# Mutations in an antibody Fv modelled against a Chloroflexota nucleotidyltransferase domain

The target was a nucleotidyltransferase domain-containing protein from a Chloroflexota bacterium, and the sequence used may represent one domain of it. The site combined parts of several helices and strands with neighbouring loop residues, presenting both nonpolar and charged side chains.

Target sequence: MQSDASAMISEAKHAILEKAGKHVRLLVLYGSEARREATPESDIDLLVVLDVRDASAEQLMEDAVYDVMWKHGFPRLVSLCFMTAGDFQRQSQRGYSFVRNVEEEGIVLWQAA

Starting Fv: VH: QVQLVQSGAEVKKPGSSVKVSCKASGGSISNLAISWVRQAPGQGLEWMGWIIAIIDQINYAQKFQGRVIITADESSNTAYMELNSLKSEDTAVYYCAKLKQHYSFRAREQRLIALEIWGQGTMVTVSS VL: DIVLTQTPLSLPVSLGDQASISCRSSQSLLDSLGNNWLHWYLQKPGQSPKLLIYKASNRFSGVPDRFSGSGSGTDFTLKISRVEAEDLGVYFCSQSLSNENFTFGAGTKLELK

All structures were computed, so every effect on binding is a prediction rather than a measurement. Numbering is sequential along each chain and follows no antibody scheme. Binder residues carry their chain name, VH or VL, and residues without one belong to the target. Each candidate was made from, and compared with, the best design up to that point, called the baseline.

## 1. VH G27L+Y103I

VH G27, in CDR-H1, only grazed target R36. VH Y103, in CDR-H3, lay against L26, V108 and Q111, hydrogen-bonded to Q111 and paired its backbone with that of E103. The predicted outcome was a large loss of affinity, and the starting design was retained.

The variant could not be placed reliably on the target. Removing the ring, constraining the glycine position or both may have been responsible.

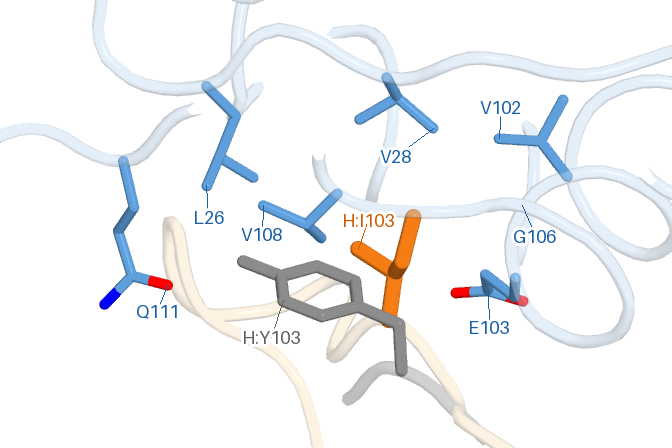
VH Y103I is shown with target L26, V108, E103 and Q111, with the old side chain in gray, the new one in orange and target residues in blue. Only one of the repeated predictions is pictured each time, with dashes for its possible hydrogen bonds; some don't hold up in repeat predictions, and the text doesn't count them.

## 2. VH F105W

VH F105, in CDR-H3, sat among target L26, A85, F88 and Q89. The models indicated that tryptophan likely favored complex formation, and this candidate became the baseline.

VH W105 kept those neighbours, reached V49 and made a backbone hydrogen bond to E103, which VH Y103 now also leaned against. The larger indole probably filled this mostly nonpolar pocket more completely.

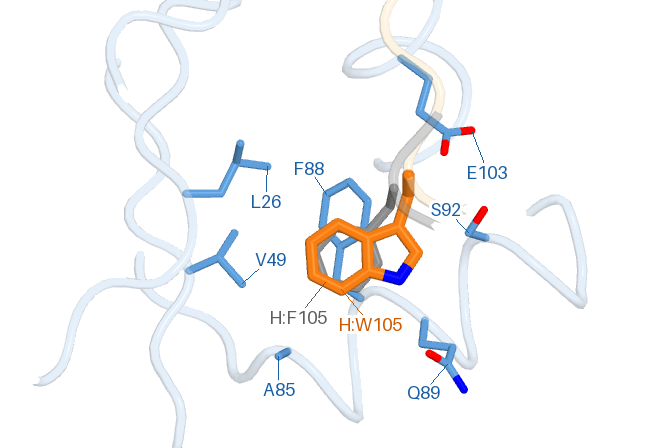
VH F105W is shown among target L26, V49, A85, F88, Q89 and E103.

## 3. VH L32W

VH L32, in CDR-H1, rested on target R36. Predicted binding showed essentially no change from the baseline, and the mutation was not carried forward.

The tryptophan made only glancing contact with A34 and R36, while framework residue VH E74 gained a contact with S3. In this setting, the added aromatic surface apparently went largely unused.

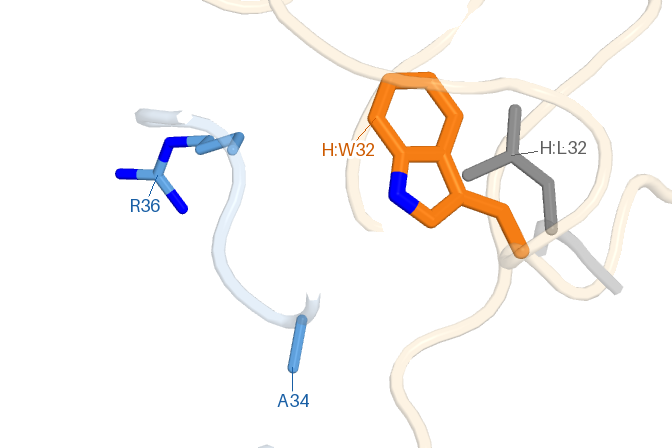
VH L32W is shown beside target A34 and R36.

## 4. VH H102K

VH H102, in CDR-H3, lay against target E103 and hydrogen-bonded to its backbone and to E104. Were lysine adopted, the target would be expected to be held more weakly, so histidine stayed.

VH K102 contacted E104 and formed a salt bridge with it, but no longer engaged E103. A charge pair on a flexible side chain may have been poor compensation for a ring that served both glutamates.

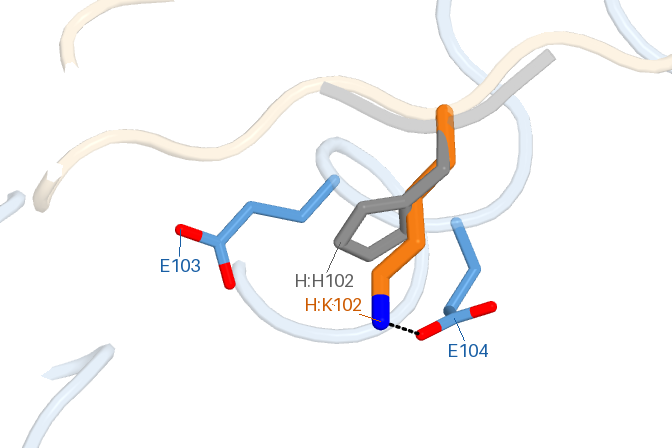
VH H102K is shown with target E103 and E104.

## 5. VH S30N

VH S30, in CDR-H1, just brushed target S6. In the asparagine variant, the binder's modelled hold on the target was about the same, and the baseline stood.

VH N30 rested against S6 and hydrogen-bonded to it, and VH E74 picked up a contact with S3. The new bond may have done little more than replace bonds to water.

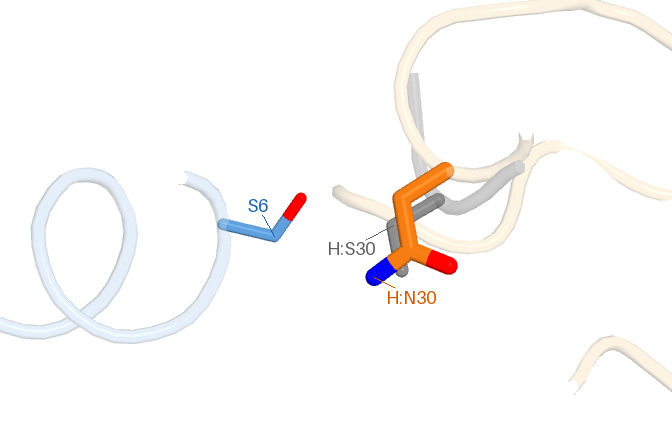
VH S30N is shown next to target S6.

## 6. VH N31R+I52L

VH N31, in CDR-H1, hydrogen-bonded to target E33, whereas VH I52, in CDR-H2, had no consistent target contact. With both mutations in place, predicted binding was stronger than for the baseline, and both were kept.

VH R31 formed a salt bridge with E33, lay along E33 and I107, and hydrogen-bonded to S6, as VH S30 now did too. VH L52 only skimmed I107. Arginine's reach and charge offered a plausible explanation, but neither mutation was tested alone.

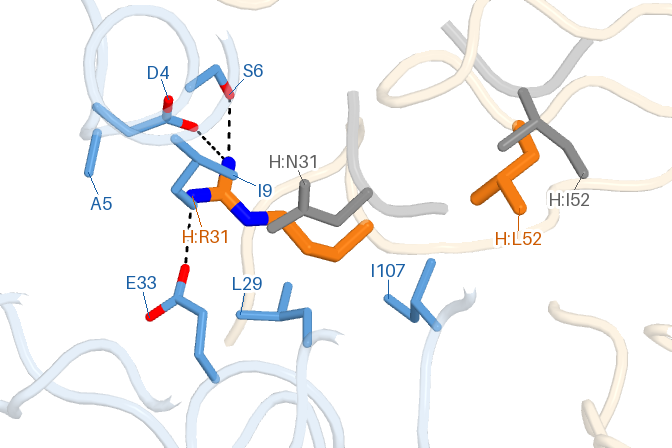
VH N31R+I52L is shown with target S6, I9, L29, E33 and I107.

## 7. VH K98D

VH K98, at the base of CDR-H3, pressed against target R36, bringing two positive charges together. The computed outcome was a gain of affinity, and aspartate entered the baseline.

VH D98 formed a salt bridge with R36. Elsewhere, VH H102 gained contact with E104, and VH Q110 lost its hydrogen bond to the V108 backbone. Turning repulsion into attraction most likely accounted for the gain.

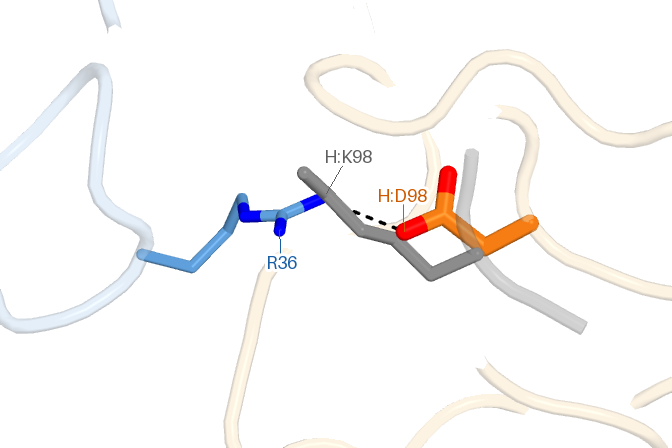
VH K98D is shown with target R36.

## 8. VH L32I

VH L32 still leaned on target R36. By prediction, its isomer isoleucine left complex formation largely unaffected, and leucine was retained.

VH I32 also lay against R36, and VH Q110 recovered its bond to the V108 backbone. Moving the branch point of the side chain seemed to matter little to the arginine contact.

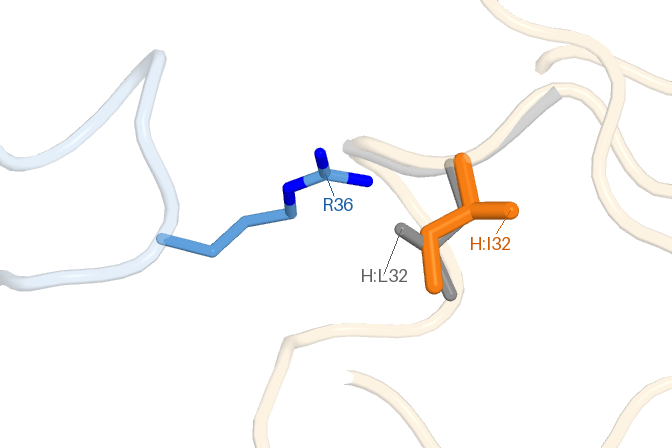
VH L32I is shown beside target R36.

## 9. VH R31V+I54Y

VH R31 touched target L29, E33, R36 and I107, with a salt bridge to E33 and a hydrogen bond to S6. VH I54, in CDR-H2, sat against I9 and L109. In predicted binding, the pair was a large regression from the baseline and was discarded.

VH V31 kept only L29 and I107. VH Y54 kept L109, lost I9 and made a backbone hydrogen bond to K13. The Fv shifted, taking VH I55 off L109 while VH S28 bonded to S6 and VH E116 paired with R36. The lost salt bridge, the bulkier ring or both may have outweighed these additions.

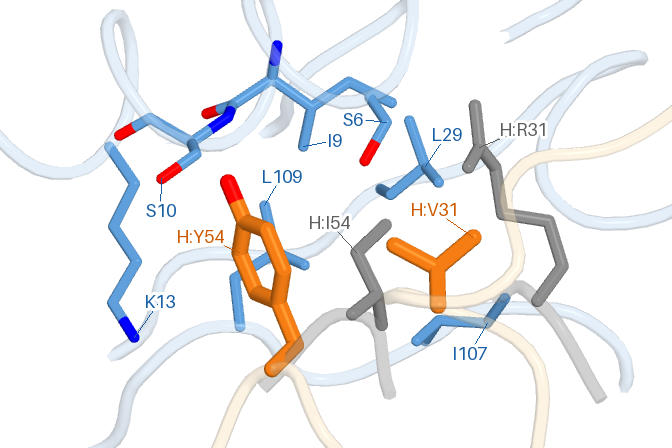
VH R31V+I54Y is shown with target S6, I9, K13, L29, I107 and L109.

## 10. VH G27I

VH G27 made no persistent target contact in the baseline. Were isoleucine adopted, the target was predicted to be held far more weakly, so glycine remained.

VH I27 settled against R36, and VH L32 lost its contact there. VH R31 traded its bond to S6 for one to the E33 backbone, VH W105 lost its bond to E103, and VH R108 approached the like-charged R25. A side chain here probably crowded the surroundings of R36 or altered a loop shape that glycine permitted.

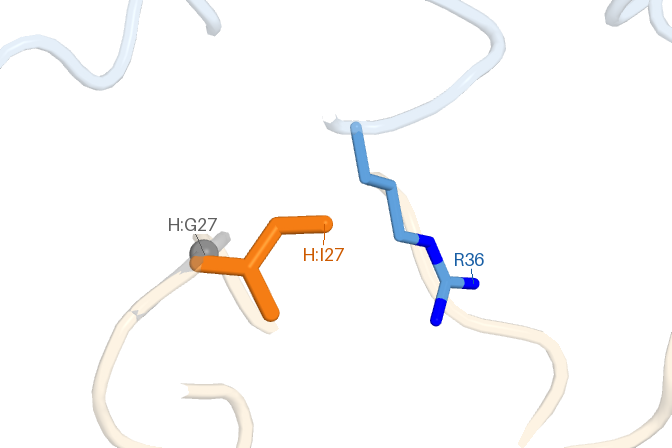
VH G27I is shown with target R36, with the baseline binder superimposed on the variant's pose.

## 11. VH Y103D

VH Y103 spanned target L26, E103, V108 and Q111, with hydrogen bonds to Q111 and the E103 backbone. In the aspartate variant, the binder's predicted hold was far weaker, and tyrosine was kept.

No dependable binding geometry emerged. Aspartate presumably could not cover the nonpolar surface under the ring, and it would have placed a negative charge near E103 and E104.

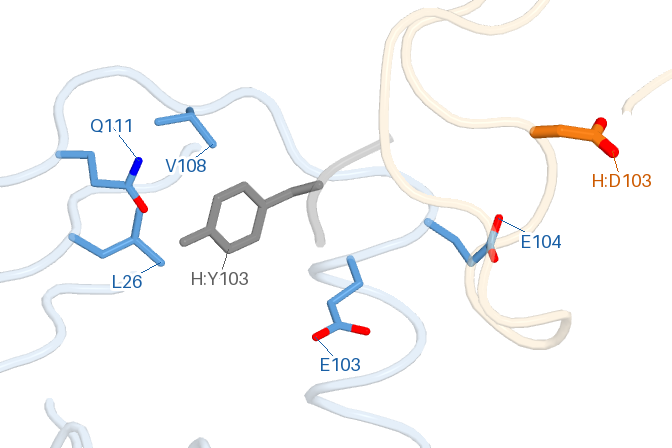
VH Y103D is shown superimposed on the baseline pose, with target L26, E103, E104, V108 and Q111.

## 12. VH I54F

VH I54 was nestled against target I9 and L109. With phenylalanine in place, computed binding was far weaker than for the baseline, which was retained.

Modelling gave no trustworthy placement, so new contacts could not be assigned. Because both residues are hydrophobic, shape was the likelier problem. A rigid ring may fit this patch poorly, which would also be consistent with the tyrosine in candidate 9.

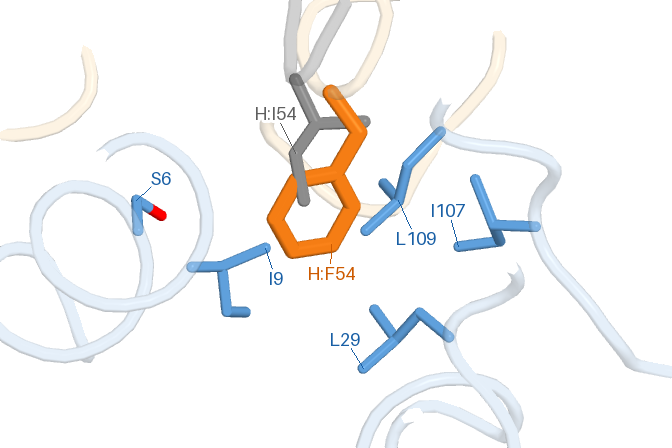
VH I54F is shown overlaid on the baseline pose, with target S6, I9, L29, I107 and L109.

## 13. VH G27F+Y103F

VH G27 lacked a stable target partner, while VH Y103 covered L26, E103, V108 and Q111. The prediction for the pair was a loss of affinity, and neither mutation was kept.

VH F103 preserved most tyrosine contacts, including the backbone pairing, but lost Q111. VH F27 lay on E33, A34 and R36, and VH L32 again lost R36, although VH S28 and VH R31 gained contacts. Either mutation could have caused the decline. It was milder than in candidate 1, perhaps because a ring remained at VH 103, but the residues at VH 27 also differed.

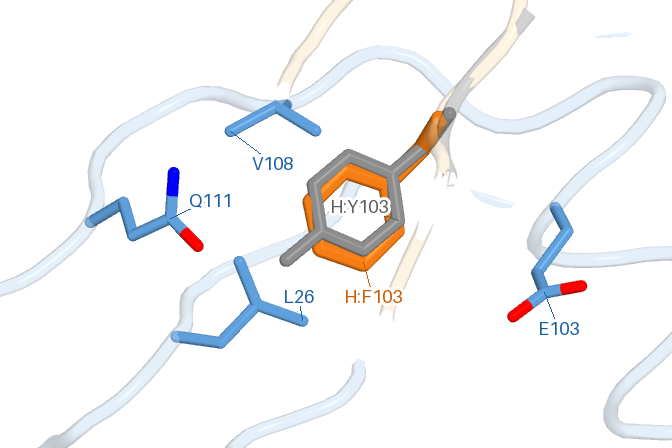
VH Y103F is shown with target L26, E103, V108 and Q111.

## 14. VH L32W

VH L32 rested on target R36 as in candidate 3, but the baseline had since acquired VH N31R+I52L+K98D. In these models, tryptophan likely favored complex formation, and it was adopted.

VH W32 lay against R36 and hydrogen-bonded to the A34 backbone, and VH Q110 regained its bond to the V108 backbone. The intervening mutations may have positioned R36 or CDR-H1 to receive the indole, although their individual roles were not resolved.

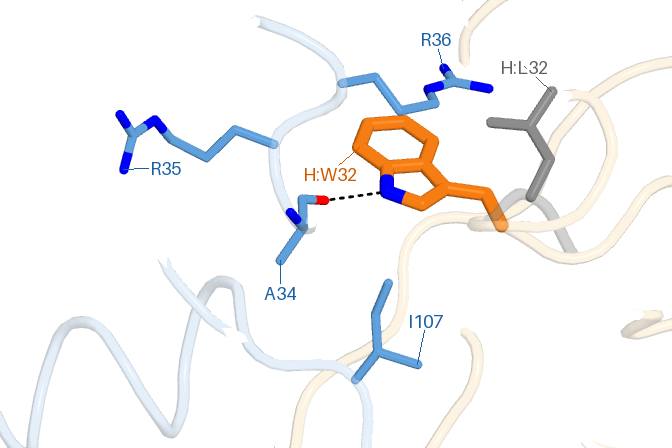
VH L32W is shown with target A34, R35, R36 and I107.

## 15. VH Q110L

VH Q110, in CDR-H3, touched target V108 and hydrogen-bonded to its backbone. Leucine marked a large predicted regression from the baseline and was rejected.

VH L110 still touched V108, but its side chain could not form the bond. The Fv moved, and VH Q101 bonded to that backbone instead, while the VH I54 backbone bonded to K13. VH S30 lost its bond to S6, and VH R31 its close packing with E33 and R36. Since candidate 7 had improved despite losing the same V108 bond, the wider displacement may have mattered more.

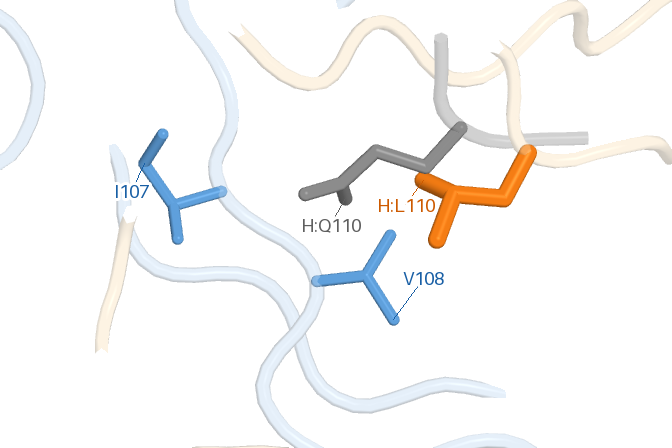
VH Q110L is shown beside target I107 and V108.

## 16. VH Q101K

VH Q101, in CDR-H3, lay against target I107. Were lysine adopted, the target would be expected to be held about equally tightly, so the baseline was left unchanged.

VH K101 kept the I107 contact, suggesting that either aliphatic stem sufficed. VH H102 exchanged packing for a hydrogen bond at E104, VH V2 lost R36, and VH W32 lost its bond to A34, with no evident net effect.

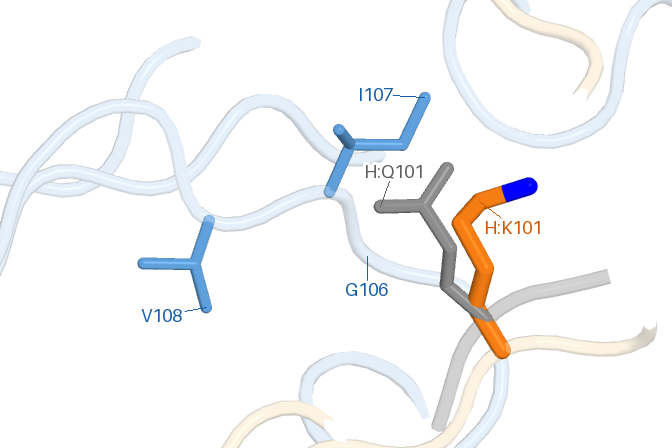
VH Q101K is shown with target G106, I107 and V108.

## Final design and target preferences

The best design was candidate 14, carrying VH N31R+L32W+I52L+K98D+F105W. Its interface was modelled with confidence, and its predicted binding was far better than that of the starting Fv.

Final Fv: VH: QVQLVQSGAEVKKPGSSVKVSCKASGGSISRWAISWVRQAPGQGLEWMGWILAIIDQINYAQKFQGRVIITADESSNTAYMELNSLKSEDTAVYYCADLKQHYSWRAREQRLIALEIWGQGTMVTVSS VL: DIVLTQTPLSLPVSLGDQASISCRSSQSLLDSLGNNWLHWYLQKPGQSPKLLIYKASNRFSGVPDRFSGSGSGTDFTLKISRVEAEDLGVYFCSQSLSNENFTFGAGTKLELK

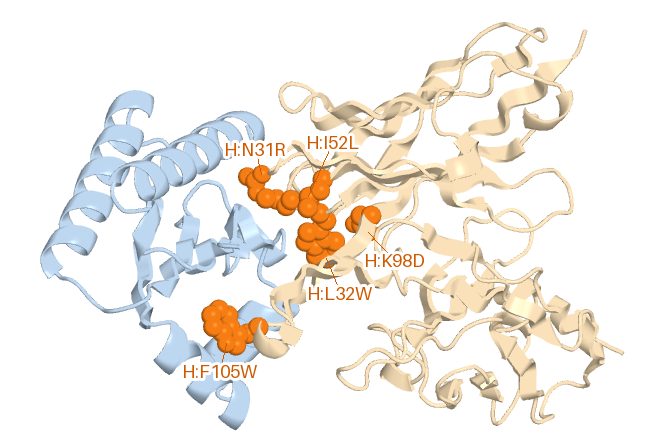
The final complex is shown with the target in pale blue, the binder in pale orange and the mutated side chains as orange spheres.

The predictions favored an interface carried by VH. In CDR-H3, they preferred tryptophan at VH 105 for the pocket around L26, V49 and F88, and tyrosine at VH 103 across V108 and Q111. Histidine at VH 102 and glutamine at VH 110 supplied hydrogen bonds to the target backbone. Around E33 and R36, they favored complementary charges: aspartate at VH 98 and arginine at VH 31, the latter introduced only together with VH I52L. Tryptophan at VH 32 helped only in that background.

The predictions argued against bulky replacements for VH G27, aromatic rings in place of VH I54, lysine at VH 98 or VH 102, aspartate at VH 103 and leucine at VH 110. Added contacts were not enough in themselves, and the favored mutations improved fit or charge pairing while leaving the rest of the interface largely in place.